User: The target is an ANTAR domain-containing protein from Mesorhizobium: MSHEVEERRLEMLIEQYVEVRKKRHDVVSVRQAASAVLTVMKACPVSRSELNDMIAASAVAHGLGVAFDAQQSPPQFSISR
The starting binder is a nanobody: EVQLLESGGGLVQPGGSLRLSCAASGRTDSIILWGWFRQAPGKGREFVATIAAKVDAAYYGDSVKGRFTISRDNSKNTAYLQMNSLRAEDTAVYYCAASVDRYSLGLGEKYYSYWGQGTQVTVSS

Backbone model:
């Protein structure tokens, strides 16, 4: 499957996640959203940093706040994918 | 099609303030996110801030958080960047950008389809 197809799938999953939450929440946890997306999507086509940025942008587009959780230190989590 | 034109750049001393404007024309109702980026000499384009066009939410890059404020005025189809407590490191060409695809959102430059020509901000004593 092409890299572009996987990126499109990722974009759609993020939109679905954020859209469902806008009725019940005023803040999106980037950590929880990324975890939910990666549970569905075994091979992430972008870096974790870019994934976090995509989630943040989607949250802003929907009028939701953005929270970054527990990732401030240490500097790395290894994602084996 | 969206056309963007930045204004408000100039020379300012460290600690000073400057307000940038970005006027949009064309299909301005298609804008999902307004964005501000900057490019310092010899560097790539860096995300500065984004604001939703139709709802109240904004997000800032770490290097400007607390000093810069993005805003918009939909009656004028214009976004703004208020820059306070300016530092030499803020010297760059500042670009306005617009995202129009609700399903292709991110903070990197590839997620913004329309760009202005840039306005120079120079912070020097």
């Amino acid at each position: 499957m092409s890299h572009e197809v996987e990126e499109r799938r990722l974009e759609m999953l993020i939109e679905q996640y954020v859209e469902v939450r806008k009725k019940r929440h005023d803040v999106v946890s980037v950590r929880q959203a990324a975890s939910a997306v990666l549970t569905v999507m075994k091979a992430c086509p972008v870096s974790r940093s870019e994934l976090n940025d995509m989630i943040a942008a989607s949250a802003v587009a929907h009028g939701l706040g953005v929270a970054f959780d527990a990732q401030q230190s240490p500097p790395q989590f290894s994602i084996s994918r | 099609e969206v056309q963007l034109l930045e204004s408000g750049g100039g020379l300012v001393q460290p600690g000073g303030s400057l307000r940038l404007s970005c006027a949009a024309s064309g299909r301005t109702d298609s804008i999902i996110l307004w964005g501000w980026f900057r490019q310092a000499p010899g560097k790539g384009r860096e995300f500065v801030a984004t604001i939703a066009a139709k709802v109240d939410a904004a997000y800032y890059g770490d290097s400007v958080k607390g000093r810069f404020t993005i805003s918009r005025d939909n009656s004028k189809n214009t976004a703004y960047l208020q820059m306070n407590s300016l530092r030499a490191e803020d010297t760059a060409v500042y670009y306005c950008a617009a995202s129009v695809d609700r399903y292709s959102l991110g903070l990197g430059e590839k997620y913004y389809s329309y760009w202005g020509q840039g306005t120079q901000v120079t912070v020097s004593s």
How does it sit?

Reply: With each chain numbered sequentially, the binder's CDR1 and CDR2 cover target Val60, Ala61, Gly63, Val66 and Phe68. CDR3 lays Leu105 and Leu107 against the helix around target Ala57, while its polar side chains meet target Glu11, Glu15 and Glu50. All structures and effects on binding here are computed, not measured.

User: Binder Ala57 in CDR2 rests on target Val60 and Gly63, and Tyr111 in CDR3 hydrogen-bonds to target Glu50. Will the target be bound less tightly after A57N and Y111I?

Reply: Yes, far less tightly, by prediction. The mutant has no reliable pose, so contacts cannot explain why.

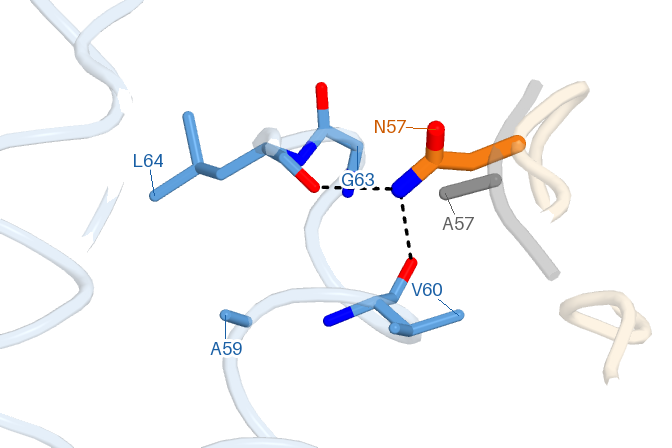
A57N near target Val60 and Gly63, with the old side chain gray, the new one orange and target residues blue. The close-ups each come from a single predicted structure, whose polar contacts are dashed; only those that persist from model to model count as bonds in the text.

User: Binder Gly106 in CDR3 grazes target Asp53, Met54 and Ala57. Does G106W, with A57W beside target Val60 and Gly63, improve binding?

Reply: No, predicted binding is much worse. No clear placement emerges; perhaps there is too little room for two tryptophans.

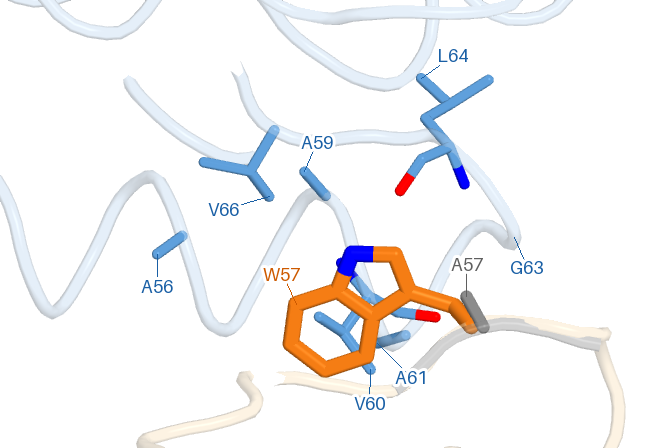
A57W laid onto the earlier pose, near target Ala56, Val60 and Val66.

User: In CDR3, Lys110 forms a salt bridge with target Glu50, Tyr111's hydrogen-bond partner. True or false: K110R with Y111F would boost affinity.

Reply: True, predicted affinity goes up, and both carry forward. Arg110 bridges target Glu7 and Glu50, and Phe111 lies against target Met54, though binder Tyr59 leaves target Phe68. The added charge pairing, the nonpolar contact or both may account for the gain.

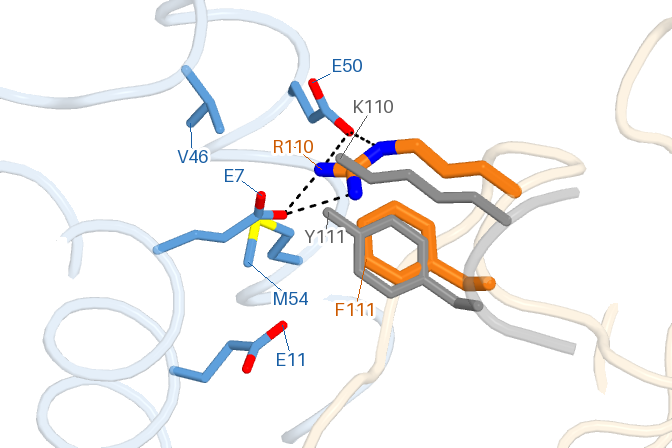
K110R and Y111F near target Glu7, Glu50 and Met54.

User: Binder Leu105 contacts target Ala57 and Ser58, next to the lightly touching Gly106. What's the verdict on L105E with G106Q?

Reply: Unfavorable: much weaker predicted binding. The pose changes, with Glu105 against target Ala67 and Gln106 making a backbone-to-backbone hydrogen bond with target Val66. A charge probably suits leucine's former site poorly.

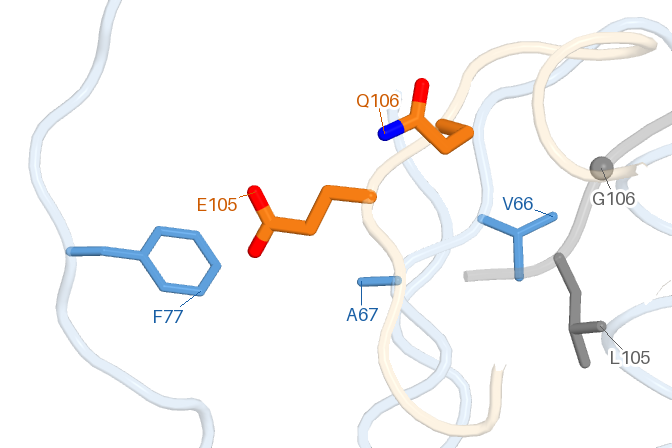
L105E and G106Q near target Val66 and Ala67, with the old binder laid onto the new pose.

User: Val55 in CDR2 touches target Gly63, and Leu107 in CDR3 touches target Asp53 and Ala57. Suppose V55R and L107Y were present. Would this be a poorer binder?

Reply: Yes, a far poorer one is expected. Tyr107 adds hydrogen bonds to the backbone of target Ala56 and Ala57, but Arg55, lying against target His62 and Gly63, comes close to target Lys22. Repulsion between like charges may outweigh the new contacts.

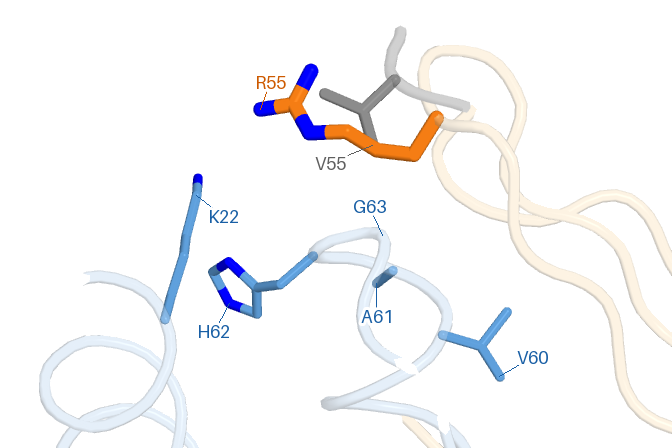
V55R near target Lys22, His62 and Gly63.

User: Tyr103 in CDR3 leans on target Glu15. Will the target be held less tightly after Y103W, plus L107M over target Asp53 and Ala57?

Reply: Yes, less tightly in the model. Trp103 adds contact with target Met12 and a backbone hydrogen bond to target Arg8, while Met107 also reaches target Ala56. These gains leave the decline unexplained.

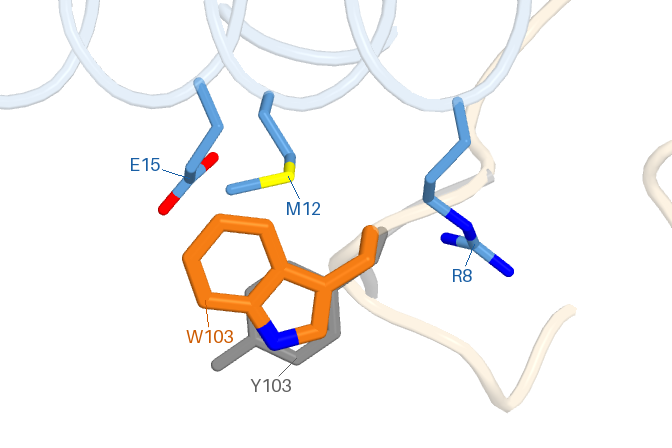
Y103W near target Arg8, Met12 and Glu15.

User: In the best design so far, Tyr59 in CDR2 covers target Ala56 and Val66, and Phe111 covers target Met54. Does Y59F with F111L improve binding?

Reply: No, computed binding is much worse, with no dependable pose. The lost hydroxyl or the lost ring could be responsible.

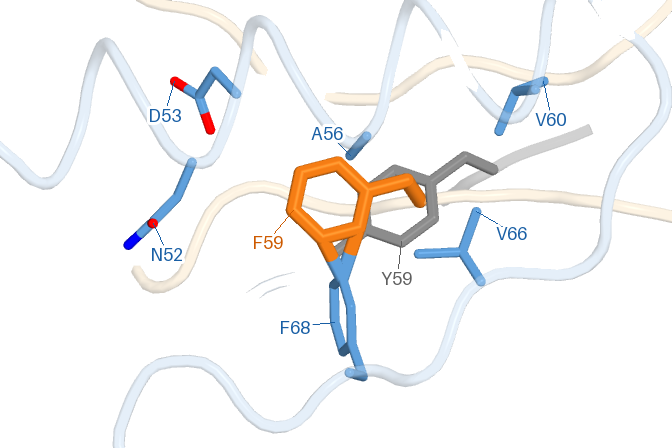
Y59F near target Ala56, Val66 and Phe68.

User: True or false: A57W with Y103D, altering the contacts with target Val60, Gly63 and Glu15, would raise affinity.

Reply: False; predicted affinity falls steeply, and the placement is uncertain. Trp57 may crowd its site, and Asp103 may repel target Glu15.

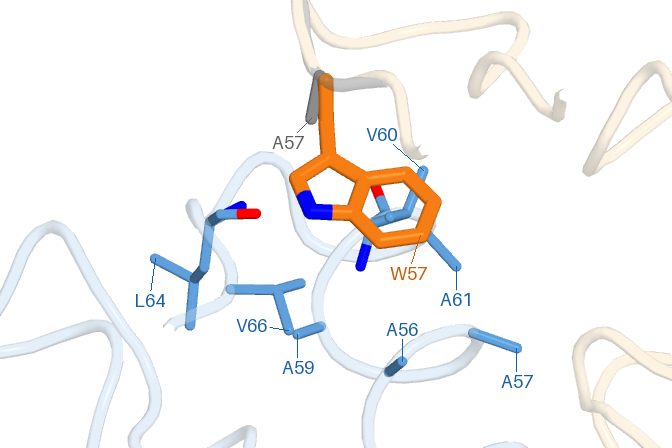
A57W overlaid on the earlier pose, near target Val60, Leu64 and Val66.

User: What's the verdict on Y103F and L105I, where tyrosine meets target Glu15 and leucine meets target Ala57 and Ser58?

Reply: Unfavorable: weaker modelled binding. Phe103 stays on target Glu15, but Ile105 loses target Ser58. Isoleucine branches closer to the backbone and may fit this helix less well.

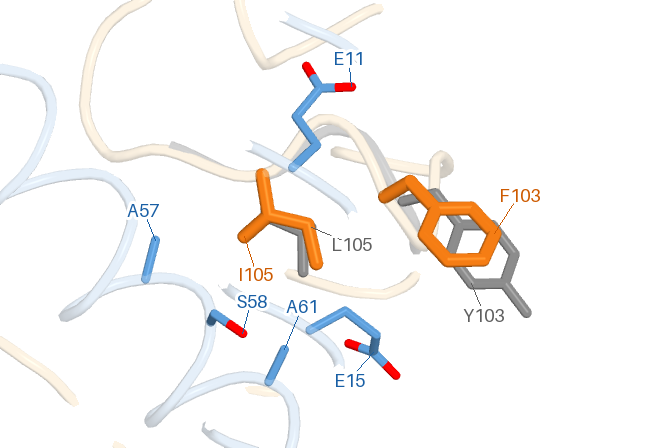
Y103F and L105I near target Glu15, Ala57 and Ser58.

User: Ser104 in CDR3 hydrogen-bonds to target Glu11. Suppose S104V came with Y59S, at the contact with target Ala56 and Val66. Would the binder be poorer?

Reply: Yes, much poorer by prediction, and without a settled pose. Valine's side chain cannot hydrogen-bond and serine lacks tyrosine's broad surface, so either substitution could hurt.

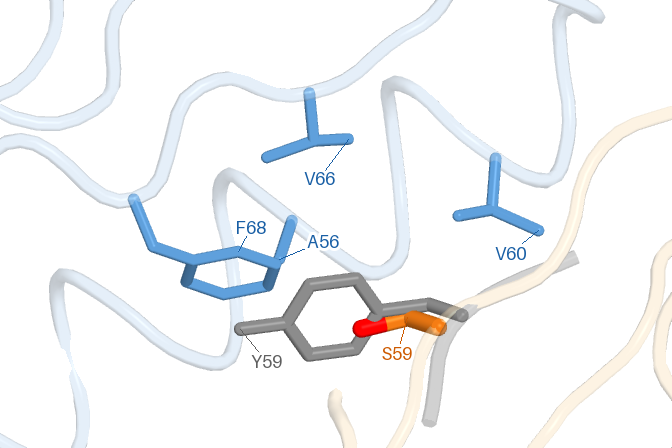
Y59S near target Ala56, Val60, Val66 and Phe68.

User: Glu109 in CDR3 makes no lasting target contact. Will binding loosen after E109P, together with Y103H at target Glu15?

Reply: No, it is predicted to tighten, making this the best design so far. His103 hydrogen-bonds to target Glu15, binder Tyr59 regains target Phe68, and binder Leu105 reaches target Ala61. Pro109 still has no steady partner but may stiffen the loop; the two effects cannot be separated.

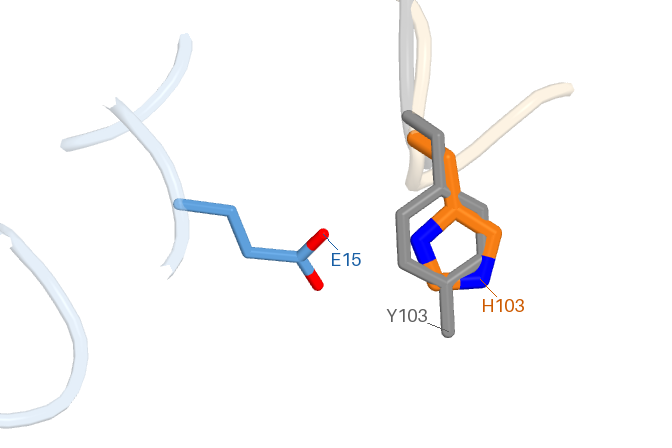
Y103H beside target Glu15.

User: Does S104R with F111Y improve binding? The serine bonds to target Glu11, and the phenylalanine sits on target Met54.

Reply: No, predicted binding gets worse. Arg104 forms a salt bridge with target Glu11, while Tyr111 trades target Met54 for a hydrogen bond to target Glu50. The nonpolar contact may be worth more than these polar ones.

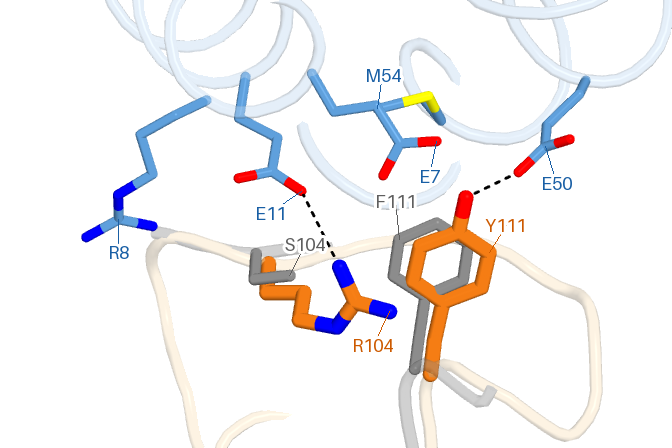
S104R and F111Y near target Glu11, Glu50 and Met54.

User: Arg102 in CDR3, originally paired with target Glu15, now only brushes it. True or false: R102P, with A57S against target Val60 and Gly63, would boost affinity.

Reply: True, expected affinity rises, and both are kept. Ser57 retains alanine's contacts and hydrogen-bonds to the backbone of target Leu64, while Pro102 hardly meets target Glu15. The new bond, a more rigid CDR3 or both may help.

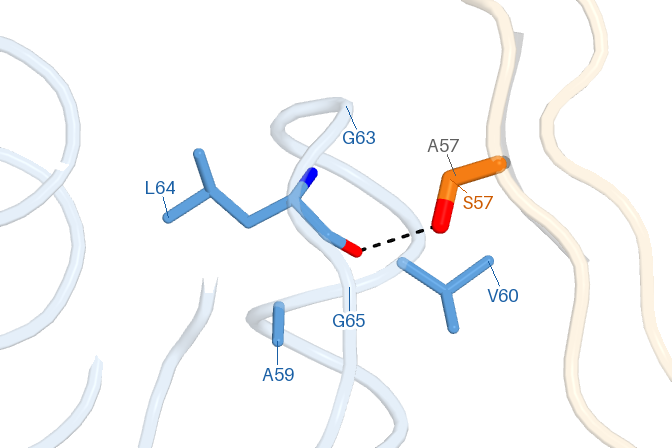
A57S near target Val60, Gly63 and Leu64.

User: Binder Leu105 now spans target Ala57, Ser58 and Ala61, with Phe111 still on target Met54. What's the verdict on L105I with F111P?

Reply: Unfavorable: far weaker predicted binding, with no trustworthy pose. Proline removes the aromatic ring and may distort the loop, while isoleucine may again fit poorly.

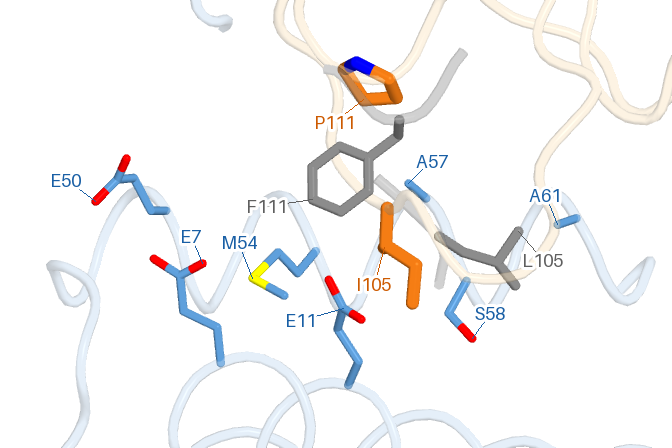
L105I and F111P near target Met54, Ala57, Ser58 and Ala61.

User: Leu33 in CDR1 lies on target Val60 and Ala61, and binder Gly106 skims target Asp53, Met54 and Ala57. Would L33I with G106M make a poorer binder?

Reply: Yes, a far poorer one in the model, and its position is unresolved. Every mutant replacing Gly106 fares badly, suggesting limited room, though each carries another substitution.

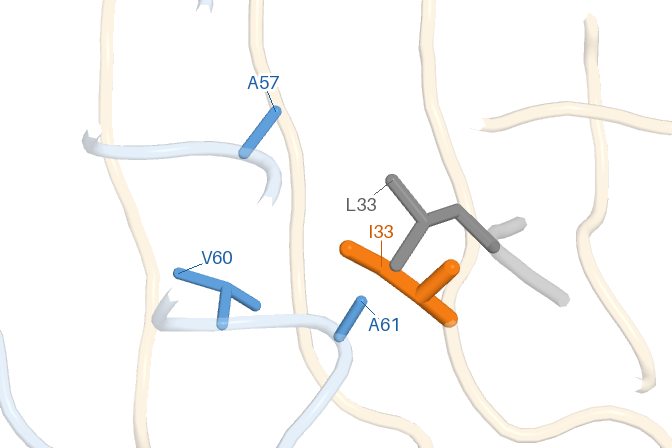
L33I near target Ala57, Val60 and Ala61.

User: Binder Arg110 pairs with target Glu7 and Glu50, beside Phe111 on target Met54. Will the target be bound less tightly after R110Q and F111K?

Reply: Yes, less tightly, as computed. Gln110 makes only a hydrogen bond to target Glu50, Lys111 leaves target Met54 to bridge target Glu7 and Glu11, and binder Leu105 loses target Ala61. Relocating the charge apparently does not repay the lost packing.

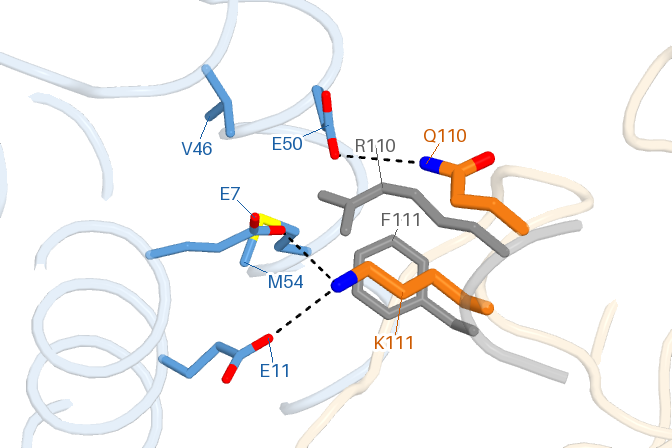
R110Q and F111K near target Glu7, Glu11, Glu50 and Met54.

User: Which design is best overall?

Reply: The one carrying A57S, R102P, Y103H, E109P, K110R and Y111F, which is predicted to bind far better than the start, in a well-defined pose.

Its sequence is: EVQLLESGGGLVQPGGSLRLSCAASGRTDSIILWGWFRQAPGKGREFVATIAAKVDSAYYGDSVKGRFTISRDNSKNTAYLQMNSLRAEDTAVYYCAASVDPHSLGLGPRFYSYWGQGTQVTVSS

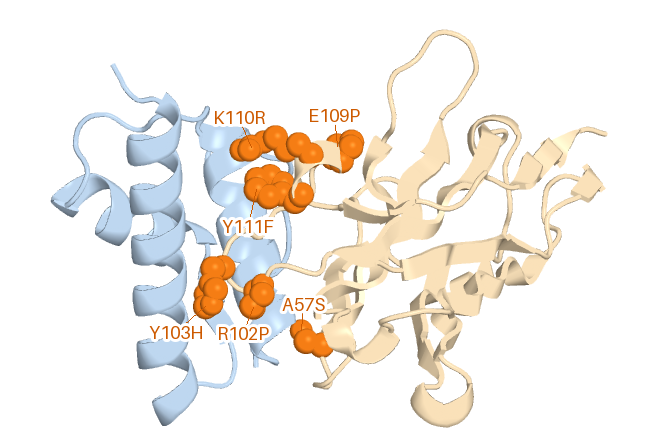
The whole final complex, with the target pale blue, the binder pale orange and side chains that differ from the start as orange spheres.

User: What does this target want from a binder?

Reply: The predictions favor close nonpolar packing along the target helix from Asp53 to Ala61, supplied by binder Leu33, Leu105, Leu107 and Phe111, with binder Tyr59 extending onto target Val66 and Phe68. They also favor hydrogen-bond donors or positive charge facing the target's glutamates: binder His103 at Glu15, Ser104 at Glu11, and Arg110 at Glu7 and Glu50. A small hydroxyl side chain appears to suit binder position 57, and prolines are accommodated at 102 and 109.

Because the substitutions come in pairs, individual roles remain inferences. With that caution, the predictions argue against bulk at binder positions 57 and 106, acids at 103 and 105, isoleucine at 105, positive charge near target Lys22, and replacing binder Tyr59 or Phe111.